Reading the interface between a minibinder and KmtR

KmtR is a helix-turn-helix transcriptional regulator, and the binder considered here was a helical miniprotein of 75 residues.

Target sequence: MDPMTEAAAPAVAPAASLSHPVEPDQERLDTATETFRMLADPTRLHILWILTRGEADVTALIEQTGGSRTAVSQHLAKLRFTGLVDTRKEGRRVIYRIHDGHLSRLILEGINHADHVVTGEPPHA

Starting binder sequence: SKKETIERLKALAKKVVYHVENGQRDKAKDTVDEILSVMKAGPKKLHEEFYDVVLAVLMASGNEEATMAFYEAIQ

The site on KmtR was mostly helical. It centred on Ser73, Gln74, Ala77, Lys78, Arg80 and Phe81, with Glu34 and Met38 nearby and Val94 on a strand. All structures and outcomes were computed rather than measured, with each effect resting on how a structure prediction model rated the interface.

In the starting binder, Met39 and Lys40 of helix 2, His47 of helix 3 and Ile74 of helix 4 gathered around the target's Phe81. Binder Glu48 and Asp52 paired with the target's Lys78, while binder Tyr51 and Tyr71 lay against its Ala77. This design served as the current lead to begin with, and each mutant was made from, and compared with, the lead of the moment.

M39I changed the binder's helix 2 methionine, which rested against target Phe81. The mutant underperformed the current lead by a wide margin in silico and was dropped. It could not be placed on the target with confidence, so there were no new contacts to read. Isoleucine is shorter and branches close to the backbone, and it may have been unable to reach the ring as flexible methionine did.

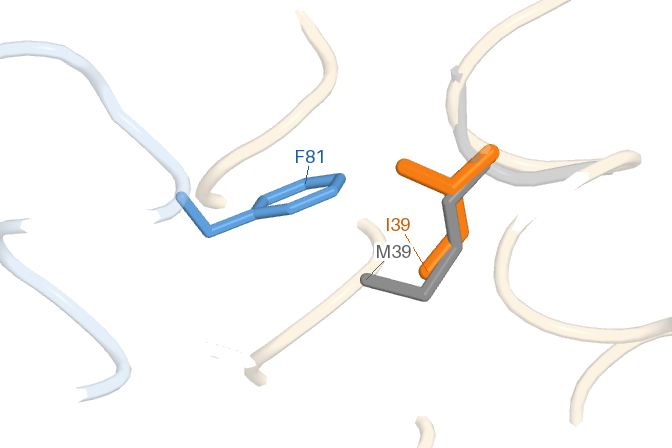
M39I laid onto the earlier pose beside target Phe81, with the old side chain gray, the new one orange and the target residue blue. Each close-up shows one of several predicted models, with close polar atoms joined by dashes; some don't hold up in repeat predictions, and the text doesn't count them.

Y51F removed the hydroxyl from binder Tyr51 in helix 3, which hydrogen-bonded to the backbone of target Gln74 and lay against Ala77 and Lys78. This mutant outperformed the starting design in silico and became the current lead. Phe51 lost the hydrogen bond, kept both packing partners and added target Phe81. Elsewhere, binder Leu36 reached Phe81 too, and binder Glu48 gained a salt bridge to target Arg44. A purely nonpolar ring probably settled more easily into this largely hydrophobic patch.

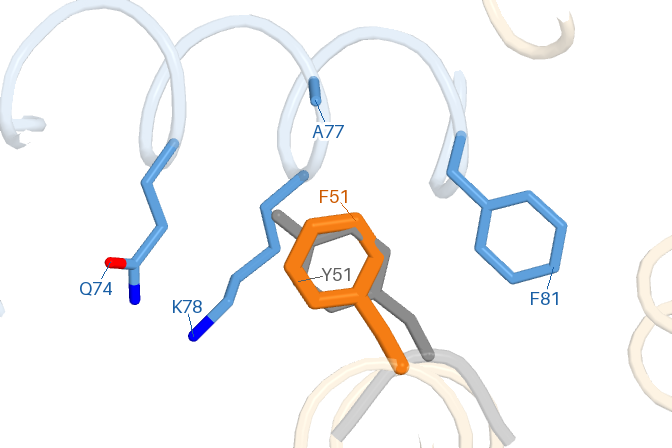
Y51F with target Gln74, Ala77, Lys78 and Phe81.

K44E reversed the charge of binder Lys44, a helix 3 residue that only grazed target Glu34. The result was about level with the current lead, and lysine was retained. Glu44 merely brushed target Thr31 and Glu34, while binder Glu48 gained contact with target Arg37 and lost its bridge to Arg44. The position seemed too peripheral for its charge to matter much.

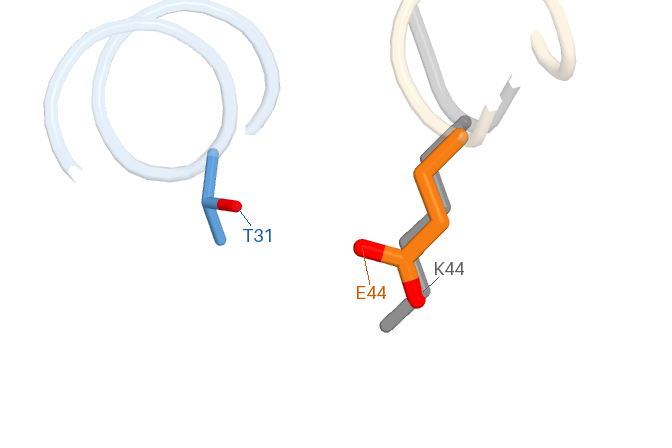
K44E beside target Thr31.

D52A cut back binder Asp52, the helix 3 residue that formed a salt bridge with target Lys78. In silico the mutant underperformed severely, and no reliable binding arrangement emerged. A methyl group cannot pair with a lysine's positive charge, which suggested that the bridge helped hold the binder in place.

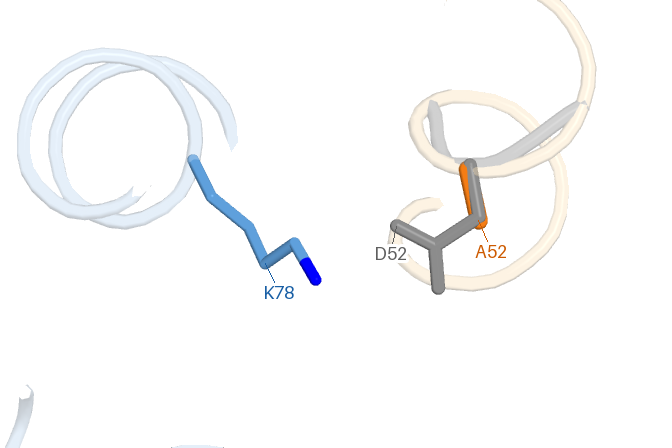
D52A superimposed on the earlier pose, with target Lys78.

F51Q put a polar amide in place of the binder ring that touched target Ala77, Lys78 and Phe81. The current lead far outperformed this mutant, whose position on the target was left uncertain. Glutamine presumably could not supply the broad nonpolar face that phenylalanine presented to these residues.

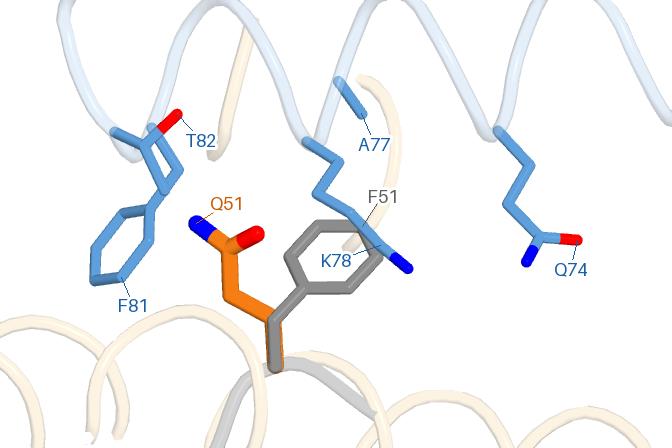
F51Q laid onto the earlier pose, with target Gln74, Ala77, Lys78, Phe81 and Thr82.

D52Q replaced the binder aspartate paired with target Lys78 by a longer, neutral side chain. It underperformed heavily in silico, yielding no trustworthy model of the complex. Glutamine can accept a hydrogen bond from lysine, so polarity alone appeared insufficient here.

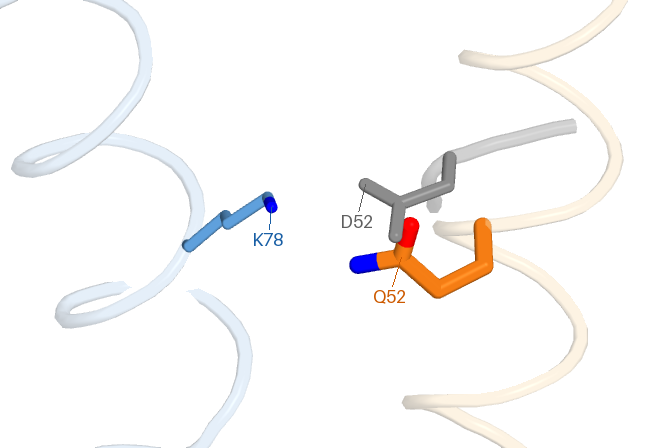
D52Q beside target Lys78.

E48N shortened and neutralized binder Glu48 in helix 3. That glutamate had mixed surroundings on the target: it bridged to Arg44 and Lys78 and leaned on Met38 and Lys78, but it also sat near the like charge of Glu34. The mutant roughly matched the current lead and was not carried forward. Asn48 touched and hydrogen-bonded to Lys78 alone. Relief from repulsion may have been offset by the loss of favorable contacts.

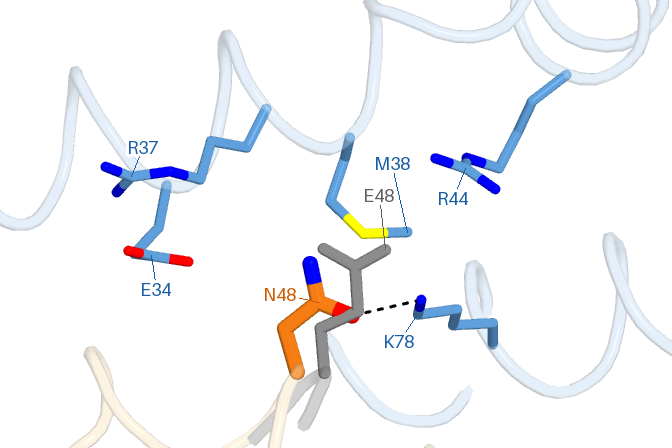
E48N among target Glu34, Arg37, Met38, Arg44 and Lys78.

D52M offered target Lys78 a flexible hydrophobic neighbor instead of its salt-bridge partner, binder Asp52. This mutant greatly underperformed the current lead, and its placement was unreliable. Methionine could in principle lie along the lysine's carbon chain, but that apparently was no substitute for an opposite charge.

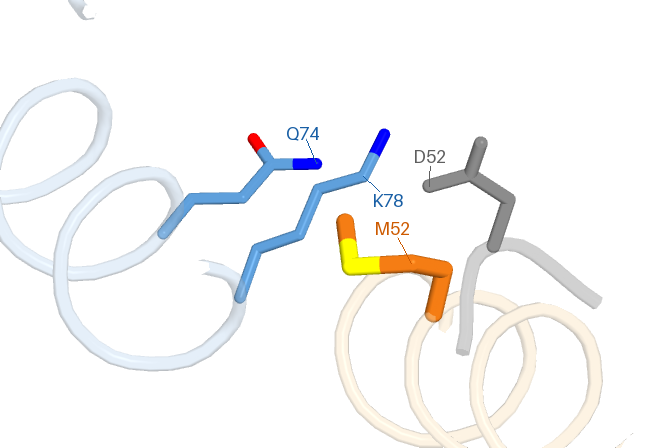
D52M with target Gln74 and Lys78.

F51E introduced an acid where binder Phe51 met target Ala77, Lys78 and Phe81. It underperformed by a large margin in silico, with no dependable complex to inspect. Even with a lysine nearby, taking a carboxylate out of water and into a nonpolar patch is costly. Together with F51Q, the result pointed to a need for hydrophobic bulk at this position.

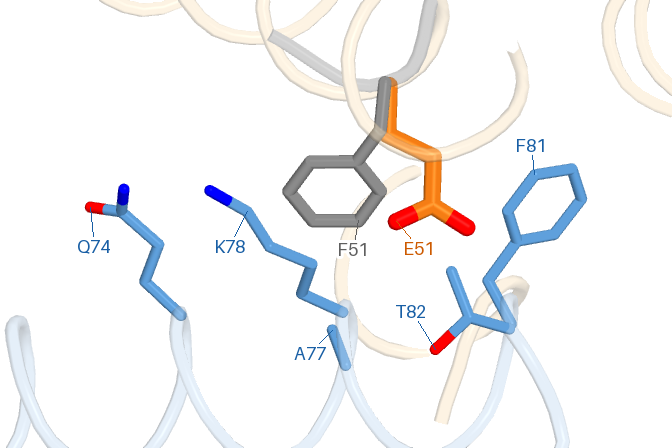
F51E superimposed on the earlier pose, with target Gln74, Ala77, Lys78, Phe81 and Thr82.

D52E kept the charge of the binder aspartate that bridged to target Lys78 and lengthened it by one methylene. The mutant underperformed the current lead, though less drastically than the neutral replacements had. Glu52 still made the bridge, but binder Leu36 lost target Phe81 and binder Glu48 lost its pairing with target Arg44. The likely reading was that charge preserved the docking, while the shorter aspartate set a better spacing for the surrounding interface.

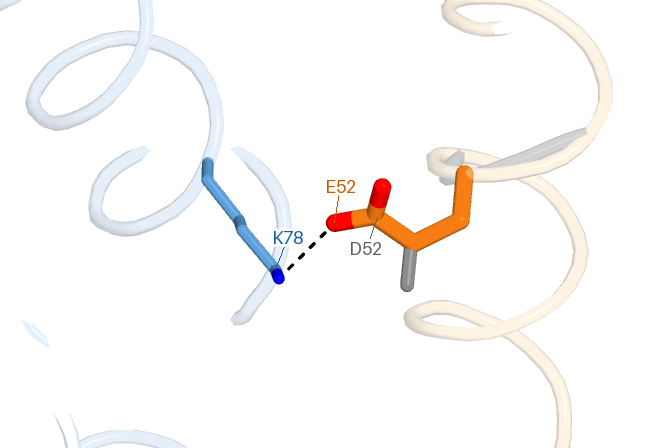
D52E with target Lys78, the earlier binder laid onto the new pose.

Q75Y placed an aromatic ring at the binder's last residue, a loop glutamine that lightly touched target Arg80, Thr87, Val94 and Tyr96. The current lead outperformed it in silico, so glutamine stayed. Tyr75 settled against Val94, but binder Glu48 parted from target Met38, and binder Phe51 from target Phe81. Accommodating a bulky group at the edge may have disturbed the fit nearer the centre.

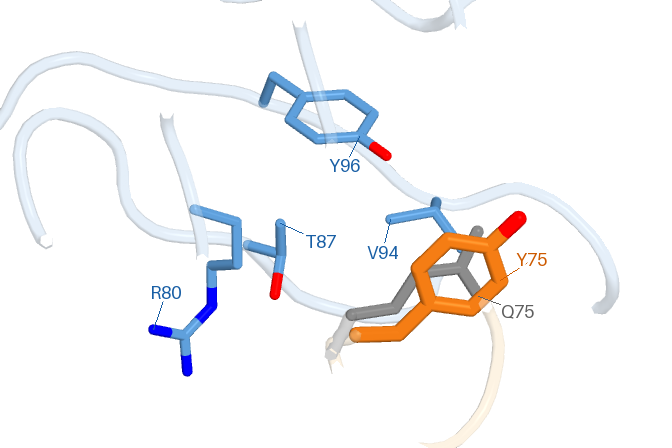
Q75Y with target Arg80, Thr87, Val94 and Tyr96.

E48A reduced binder Glu48 to a methyl side chain, removing the group that bridged to target Arg44 and Lys78, touched Met38 and lay close to Glu34. The mutant outperformed the current lead by a wide margin in silico, making Y51F+E48A the new lead. Ala48 only skimmed target Glu34, Met38, Lys78 and Thr82, while binder Lys45 gained packing and a salt bridge with target Asp30. Removing repulsion could not be the whole explanation, since asparagine had removed the charge without benefit. Alanine's small size and preference for helices may also have let helix 3 sit more favorably.

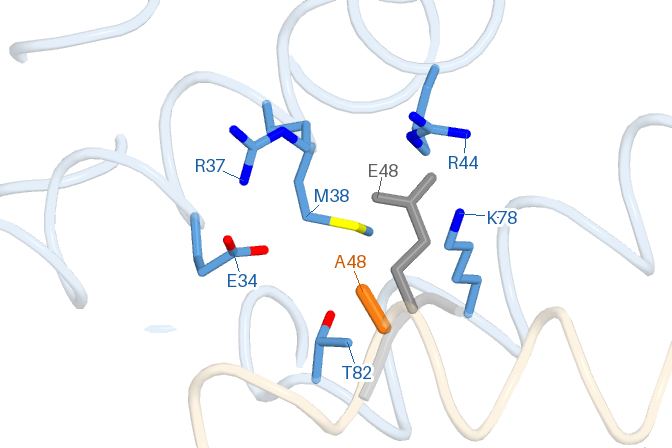
E48A among target Glu34, Arg37, Met38, Arg44, Lys78 and Thr82.

L55N exchanged the binder's helix 3 leucine, which lay against target Gln74, for a small amide. This change outperformed the current lead and was kept, giving Y51F+E48A+L55N. Asn55 maintained the contact and added a hydrogen bond to Gln74, plausibly suiting that polar partner better than leucine had. Binder Phe51 gained contact with target Gln74 and lost Phe81, so its touch on that ring seemed dispensable. Binder Met68 and Gln75 also came to rest on target Ser73 and Val94, respectively.

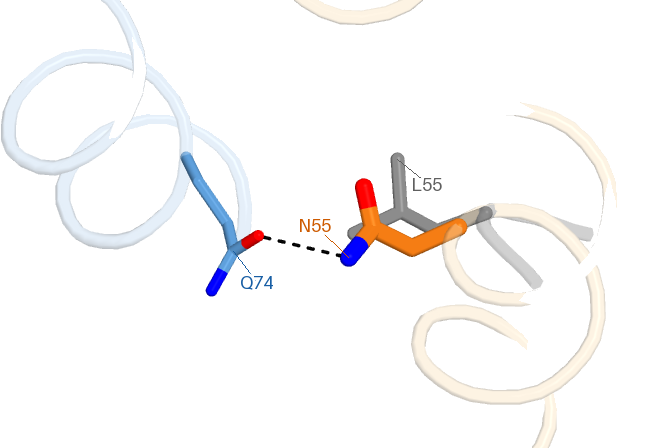
L55N beside target Gln74.

E64V made binder Glu64 nonpolar, at a helix 4 position in marginal contact with target Thr70. The mutant performed about as well as the current lead and was not adopted. Val64 found no consistent partner, as might be expected at the rim. Binder Lys45 also lost its salt bridge to target Asp30, which cautioned against crediting that bridge alone for the effect of E48A.

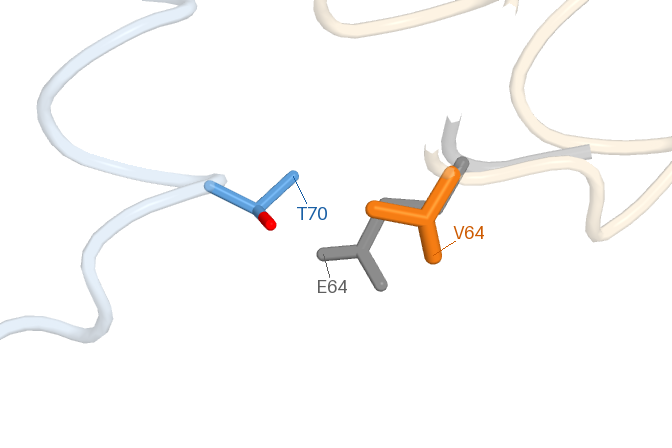
E64V beside target Thr70.

I74M unbranched the binder's helix 4 isoleucine, which nestled against target Ala77, Arg80 and Phe81. Neither version clearly outperformed the other in silico, and isoleucine remained. Met74 kept Ala77 and Phe81 but gave up Arg80, suggesting that covering the two nonpolar residues was the main job here.

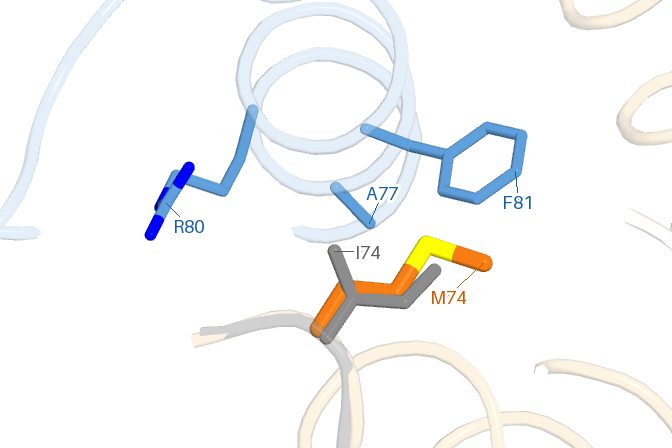
I74M with target Ala77, Arg80 and Phe81.

M68H brought a polar ring to helix 4, where binder Met68 touched target Ser73. The outcome was essentially unchanged, and the current lead stood. His68 instead lay against target Thr70 and hydrogen-bonded to it. One contact had apparently been traded for another of similar worth.

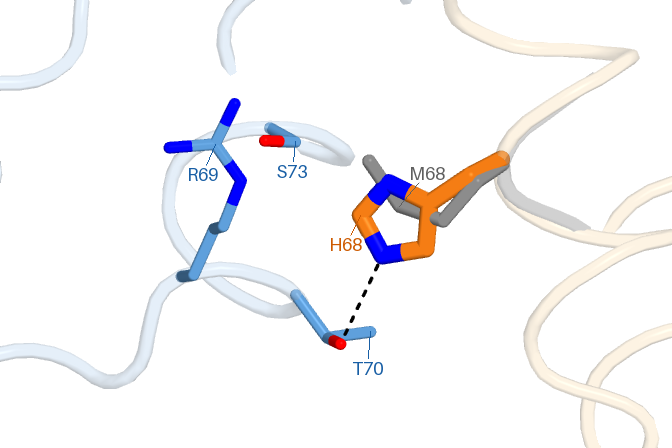
M68H with target Arg69, Thr70 and Ser73.

H47M substituted a flexible nonpolar chain for the binder's helix 3 histidine, which flanked target Phe81. The mutant came out on a par with the current lead, so histidine was kept. Met47 met the same ring, implying that contact surface mattered more here than histidine's particular chemistry.

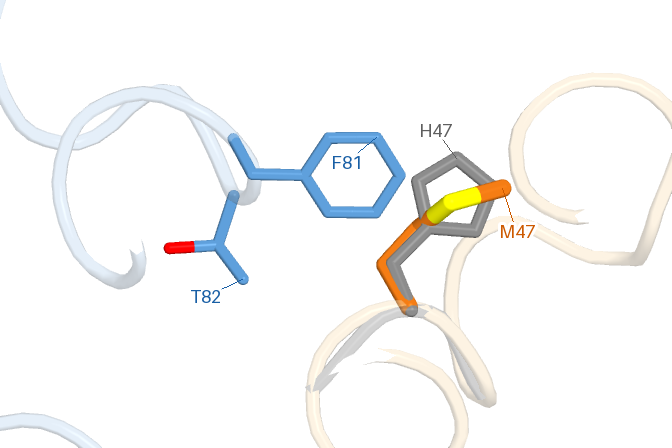
H47M with target Phe81 and Thr82.

Y71F took the hydroxyl off binder Tyr71 in helix 4, which covered target Ser73, Gln74 and Ala77 and hydrogen-bonded to Gln74. In silico this made little difference, and the change was not retained. Phe71 covered the same residues without the hydrogen bond, so the ring probably did most of the work. The same substitution had helped at binder position 51, a reminder that its value depended on the surroundings.

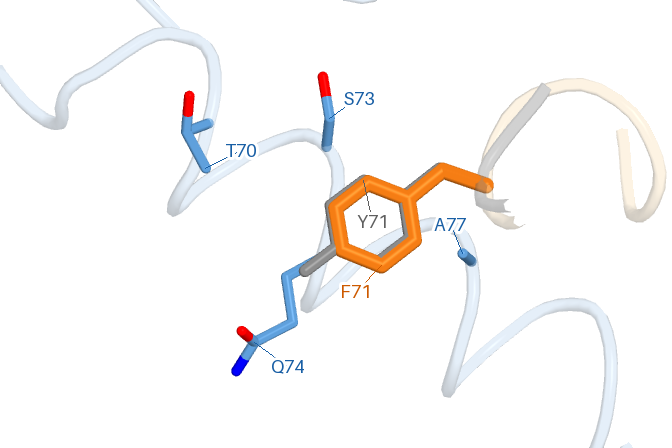
Y71F with target Thr70, Ser73, Gln74 and Ala77.

The best design of the series was Y51F+E48A+L55N, with all of its changes in helix 3. It far outperformed the starting binder in silico, and its interface was predicted with confidence.

Final binder sequence: SKKETIERLKALAKKVVYHVENGQRDKAKDTVDEILSVMKAGPKKLHAEFFDVVNAVLMASGNEEATMAFYEAIQ

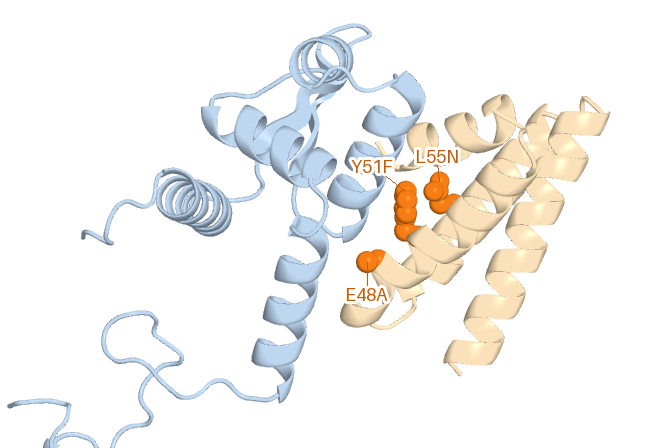
The final complex, with KmtR pale blue, the binder pale orange and the side chains of Y51F+E48A+L55N as orange spheres.

Taken together, the predictions favored a binder with a nonpolar centre and a precisely placed charge beside it. Binder position 51 did best with phenylalanine against target Ala77 and Lys78, position 52 with aspartate paired to Lys78, and position 39 with methionine against Phe81. Around that centre, they favored a small alanine at binder position 48 and an asparagine at 55 that could hydrogen-bond to target Gln74.

Other binder contacts allowed some freedom: either aromatic ring tried at 71, isoleucine or methionine at 74, and histidine or methionine at 47 and 68. The changes tried at peripheral positions 44 and 64 mattered little. For predicted binding, the things to avoid were a neutral or longer side chain at 52, an amide or acid at 51, branched isoleucine at 39 and a bulky tyrosine at the binder's end.